Side-chain choices for a nanobody against a DUF7281 protein

How does a binder grip a mostly helical surface where small nonpolar patches lie among histidines, serines and charged side chains? It has to cover the exposed carbon without stranding polar groups away from water. That is the problem posed by this site on a DUF7281 domain-containing protein from Variovorax.

Target sequence: MPYEVLLVCENLEPLLQLHEFTWLNEHVKGRPCMAIYRGGPRLFGTDAAARLLAHDDRPTLAFFDFDPKGLSMAASLPRREAVCLPPWPALREAVLAQKRTHLYTNSYQHSSAHLDAVDDASITLAWGRLRSLATGLNQEGFPR

Starting nanobody (VHH): EVQLVESGGGLVQAGGSLRLSCVASGIISRILTMAWYRQPPGNERDWVATIFKERTKYADSVKGRFTVSRDNAKNTLYLQMNSLEPEDTATYYCWDYFNQIWGQGTLVTVSS

All structures and outcomes here are computed predictions, and none has been checked by experiment. Numbering runs sequentially along each chain and follows no antibody scheme. Target residues are always identified as such, and all others belong to the binder. Each design is made from, and compared with, the best so far, called the parent sequence.

1. The first design combines I27V in CDR1 with F98V in CDR3. I27 rests on target R51, while F98 sits among target V8, R38, L53 and L77 and makes backbone hydrogen bonds to target R38 and S76. The predicted verdict on the pair is greatly reduced binding. No reliable bound structure emerges. Valine plausibly cannot fill the space of the phenyl ring, although both replacements remove nonpolar surface.

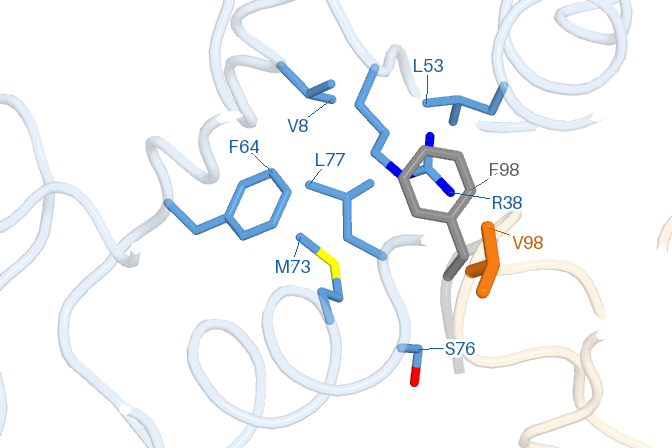
Binder F98V near target V8, R38, L53 and L77, with the old side chain gray, the new one orange and target residues blue. Each close-up shows one of several predicted models, with close polar atoms joined by dashes; the description keeps to bonds found in a majority of the models.

2. T50A and R55K alter CDR2, where T50 grazes target H114 and R55 grazes target D119. It would seem that they leave predicted affinity higher, and this becomes the parent sequence. A50 has no lasting contact and K55 still only brushes target D119, but F52 gains contact with target A113, and F98 with target M73 and S76. The benefit may be indirect, through better seating of the binder.

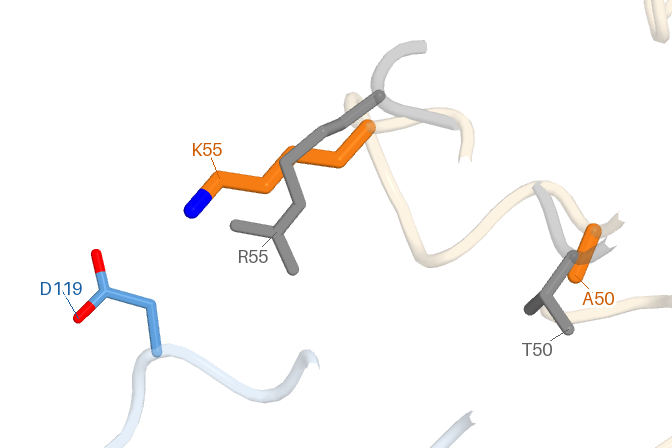
Binder R55K and T50A with target D119, the old binder superimposed on the new pose.

3. Next come R30L and Y97W. R30 in CDR1 skims target A54 and P78, and Y97 in CDR3 lies against target H114. The two together: a much worse predicted binder. The complex cannot be placed with confidence. An indole may be too bulky for the tyrosine's place, but the loss of arginine could also matter.

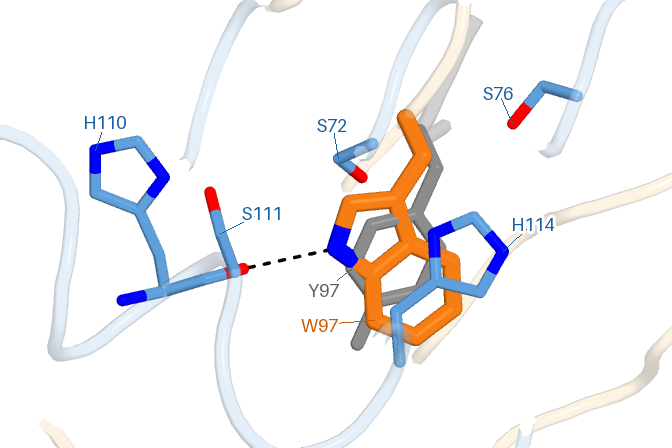
Binder Y97W near target S72, S76, H110 and H114.

4. This design carries I27L, F52W and N99D. I27 contacts target A50 and R51, F52 in CDR2 covers target A113, H114 and A117, and N99 in CDR3 just reaches target R38 and A50. As for these replacements, the binder is predicted to hold the target more loosely. W52 keeps the same partners and D99 forms a salt bridge with target R38, but L27 retains only a glancing contact with target A50. The new charge pair may not repay the lost packing and the cost of taking aspartate out of water.

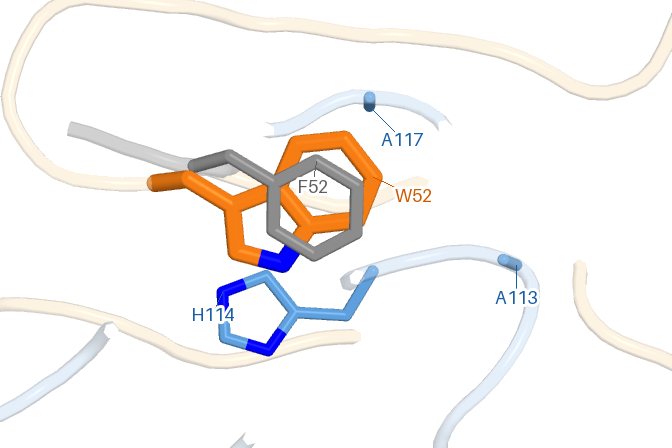
Binder F52W beside target A113, H114 and A117.

5. F52V is paired with Q100L. F52 lies along the target helix at A113, H114 and A117, and Q100 in CDR3 leans on target K69 and M73. The computed verdict is sharply reduced binding. With no dependable pose, there are no contacts to explain it. Valine may be too short to reach the helix, or the glutamine amide may be missed.

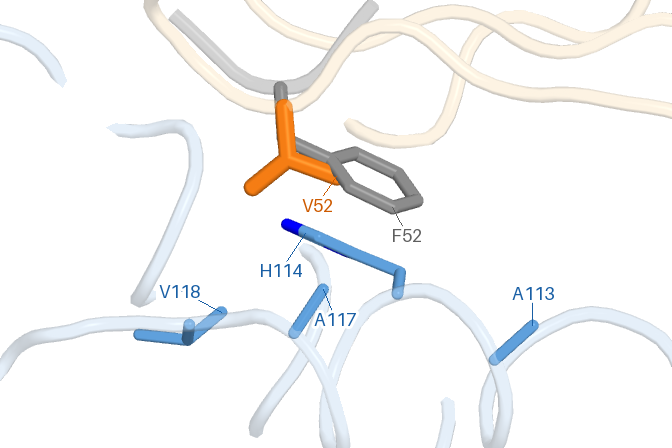
Binder F52V near target A113, H114, A117 and V118.

6. R30K changes a residue at the fringe of target A54 and P78, and Y97I changes the ring against target H114. It would seem that these replacements leave modelled affinity far lower. No convincing bound arrangement is found. Since lysine preserves the charge, suspicion falls on the branched isoleucine, which offers histidine no flat face. As in design 3, however, positions 30 and 97 change together.

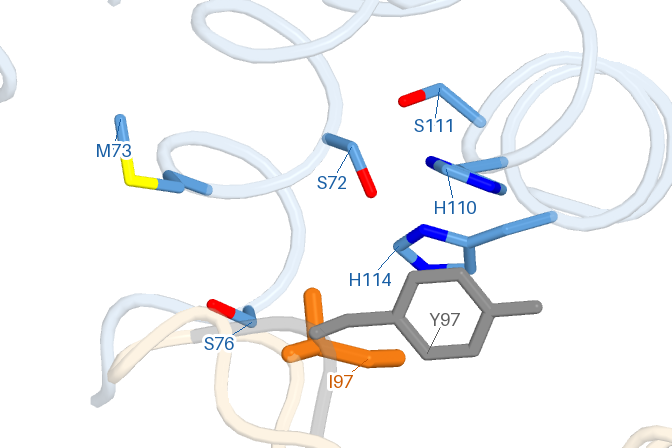
Binder Y97I near target S72, S76, H110 and H114.

7. Here R30G accompanies F52Y. R30 has only marginal contact with target A54 and P78, while F52 covers target A113, H114 and A117. R30G with F52Y: a worse binder in the prediction. G30 makes no stable contact. Y52 keeps target H114 but otherwise moves to target A75 and V118, hydrogen bonding to the backbone of that alanine. The hydroxyl may draw the ring out of place, and glycine may loosen CDR1.

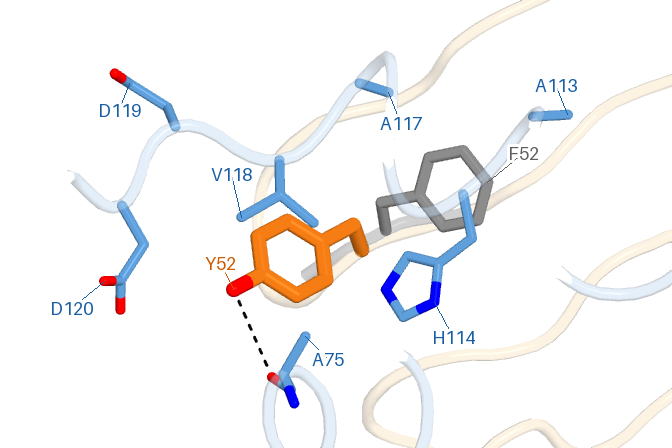
Binder F52Y among target A75, A113, H114, A117 and V118.

8. F52Y now appears with F98W. F52 rests on target A113, H114 and A117, and F98 nestles among target R38, L53, M73, S76 and L77. With this pair, the nanobody is expected to bind more loosely. Y52 hydrogen bonds to the backbone of target A117 but leaves target A113. W98 reaches target F64 and makes a backbone hydrogen bond to target R38, yet loses target M73 and S76. Framework R45 adds a backbone hydrogen bond to target Q109. The larger side chains perhaps fit less snugly despite these additions.

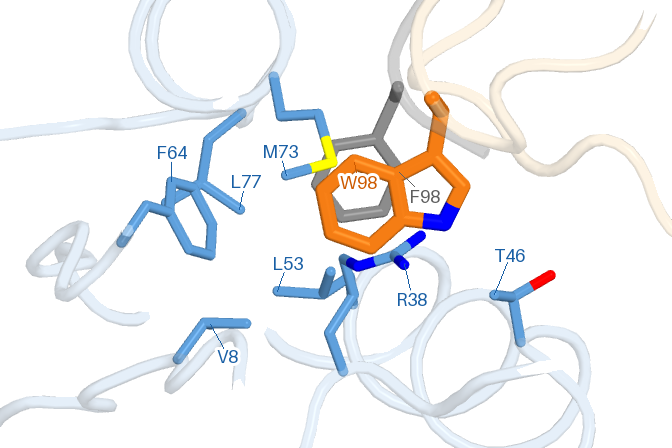
Binder F98W among target R38, L53, F64 and L77.

9. The replacements are G26E, F52L and F98Y. G26 in CDR1 brushes target D47, F52 covers target A113, H114 and A117, and F98 occupies the patch around target L53 and L77. The predicted verdict is improved binding, and all three enter the parent sequence. E26 has no steady partner, and L52 contacts only target H114. Y98 lies against target R38, L53, S76 and L77, with a backbone hydrogen bond to the arginine. Elsewhere, I27 gains target D47 and T33 hydrogen bonds to target S76, while T33 loses packing against target H114 and Y37 against target H110. Tyrosine probably preserves the aromatic fit, but no single replacement can take the credit.

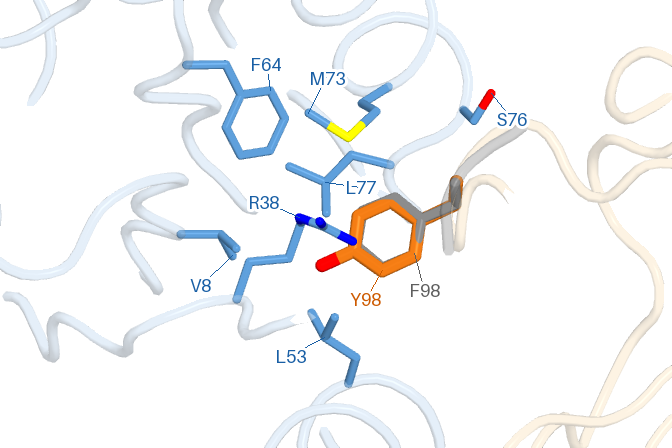
Binder F98Y among target R38, L53, S76 and L77.

10. Y97V and Y98F alter adjacent CDR3 residues, the first touching target H114 and the second target R38, L53, S76 and L77. It would seem that they leave predicted affinity much lower. No trustworthy pose results. Phenylalanine served at 98 in earlier parent sequences, so losing the ring at 97 is the likelier cause.

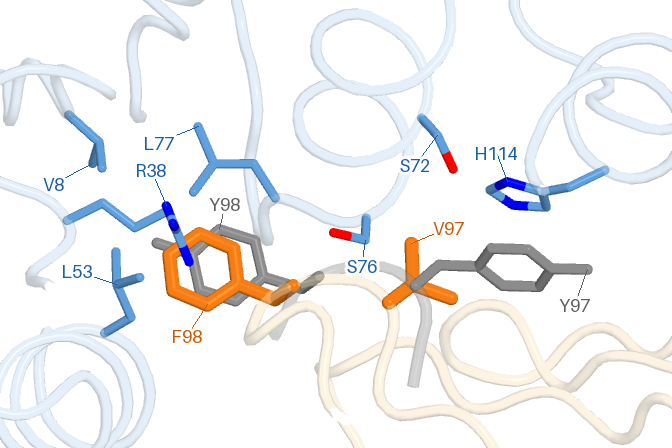
Binder Y98F and Y97V with target R38, L53, L77 and H114.

11. This design combines L32Y, K57R and Y98Q. L32 in CDR1 meets target P78, K57 in CDR2 meets target A117, and Y98 spans target R38, L53, S76 and L77. The three together: a worse predicted binder. R57 keeps target A117, but Y32 has no lasting contact and Q98 gives up the tyrosine's partners for target P78. A flexible, polar amide is probably a poor cover for the target's leucines.

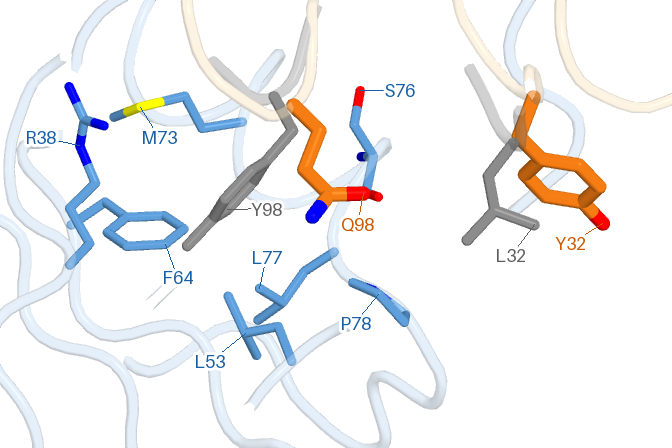
Binder Y98Q and L32Y with target R38, L53, L77 and P78.

12. T33S in CDR1 joins W95H in CDR3. T33 touches and hydrogen bonds to target S76, while W95 scarcely reaches target H110. As for this pair, the binder is predicted to hold the target more tightly, and both are carried forward. S33 stays against target S76 without the hydrogen bond, and H95 has no steady contact. The contacts do not explain the gain.

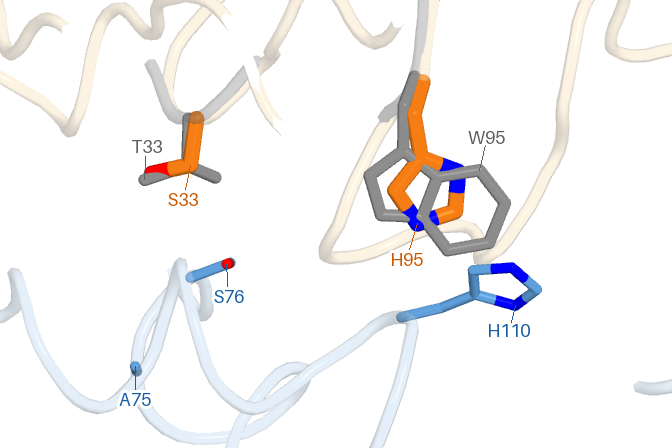
Binder T33S and W95H with target A75, S76 and H110.

13. L52Y comes with Y97T. In the current parent sequence, L52 contacts target H114 and A117, and Y97 shares that histidine. The modelled verdict is greatly reduced binding. The binder shifts, so that Y52 meets target A75 and hydrogen bonds to target D120, though T97 still touches target H114. V2 gains a backbone hydrogen bond to target D47 and R30 reaches target A54, but I27 leaves target D47 and K53 loses its hydrogen bond to the backbone of target A75. E26 also approaches the like charge of target D47. Either replacement might drive this rearrangement.

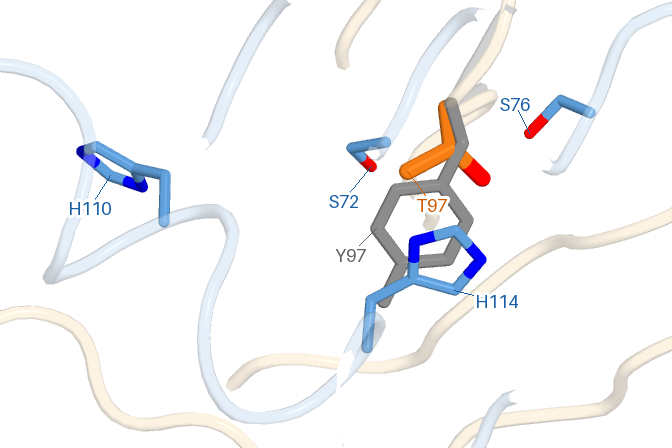
Binder Y97T near target S72, S76, H110 and H114.

14. K57V is combined with N99Y. K57 rests on target A117, and N99 only grazes target R38. It would seem that these replacements leave computed affinity higher, and they join the parent sequence. V57 keeps target A117, and Y99 settles against target A50. K55 gains a hydrogen bond to the backbone of target A117, as K53 loses its own to target A75. Both new side chains plausibly suit the methyl groups of alanine, though their contributions cannot be separated.

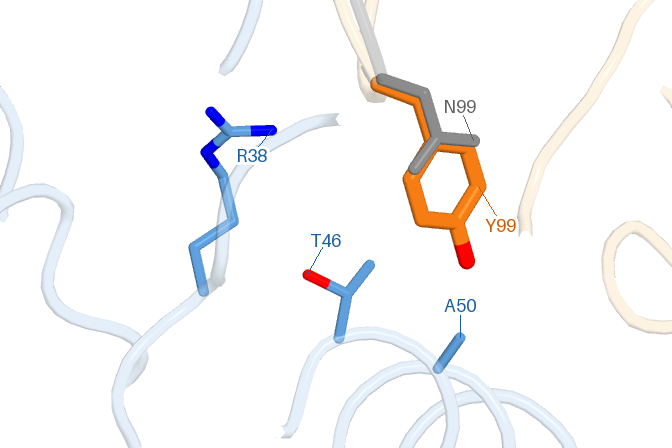
Binder N99Y near target R38, T46 and A50.

15. E26L is paired with Y98I. E26 has no regular partner, whereas Y98 contacts target R38, L53, S76 and L77. With these replacements, the nanobody is expected to bind far more loosely. L26 remains unengaged, and I98 keeps only target S76, losing the backbone hydrogen bond to target R38. R30 hydrogen bonds to the backbone of target A54 but nears the positive charge of target R79, and K55 loses a salt bridge with target D119. The likely problem is that isoleucine cannot span the patch as a ring does.

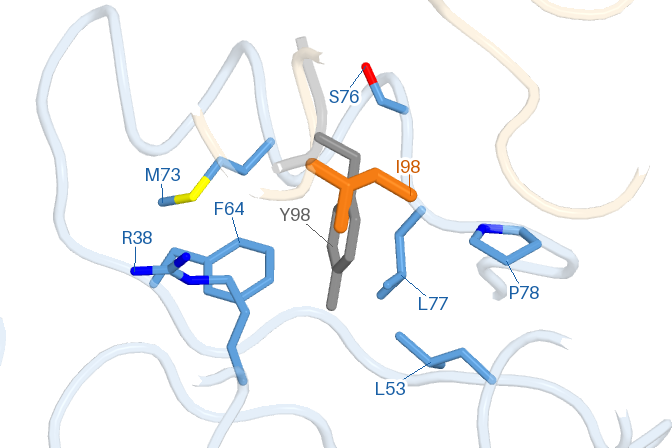
Binder Y98I among target R38, L53, S76 and L77.

The best overall is design 14, predicted to bind far better than the starting nanobody and modelled with a confident interface. It carries G26E, T33S, T50A, F52L, R55K, K57V, W95H, F98Y and N99Y.

Final sequence: EVQLVESGGGLVQAGGSLRLSCVASEIISRILSMAWYRQPPGNERDWVAAILKEKTVYADSVKGRFTVSRDNAKNTLYLQMNSLEPEDTATYYCHDYYYQIWGQGTLVTVSS

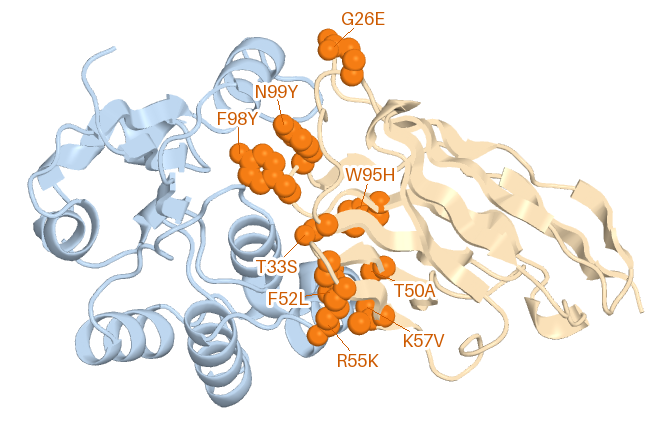
The whole final complex, with the target pale blue, the binder pale orange and side chains that differ from the start as orange spheres.

The predictions favor an aromatic CDR3 at the heart of this interface. Position 98 does best with tyrosine or phenylalanine against target R38, L53, S76 and L77, and designs with valine, isoleucine, glutamine or tryptophan there all fall back. Position 97 favors tyrosine beside target H114, since every design that replaces it fares far worse. Y99 on target A50 and Q100 on target K69 and M73 extend this core.

Around it, the predictions favor moderately sized nonpolar side chains: leucine or phenylalanine at 52 and valine at 57 along the target helix bearing H114 and A117, isoleucine at 27 near target A50, and leucine at 32 on target P78. K55 supplies a charge partner for target D119, while framework Y37 and W102 cover target H110 and W47 covers target A113. The choices to avoid are tyrosine, tryptophan or valine at 52, and any loss of the rings at 97 and 98. Because every design changes several residues, these preferences remain inferences, but they suggest that an added hydrogen bond or salt bridge seldom makes up for disturbed packing on this target.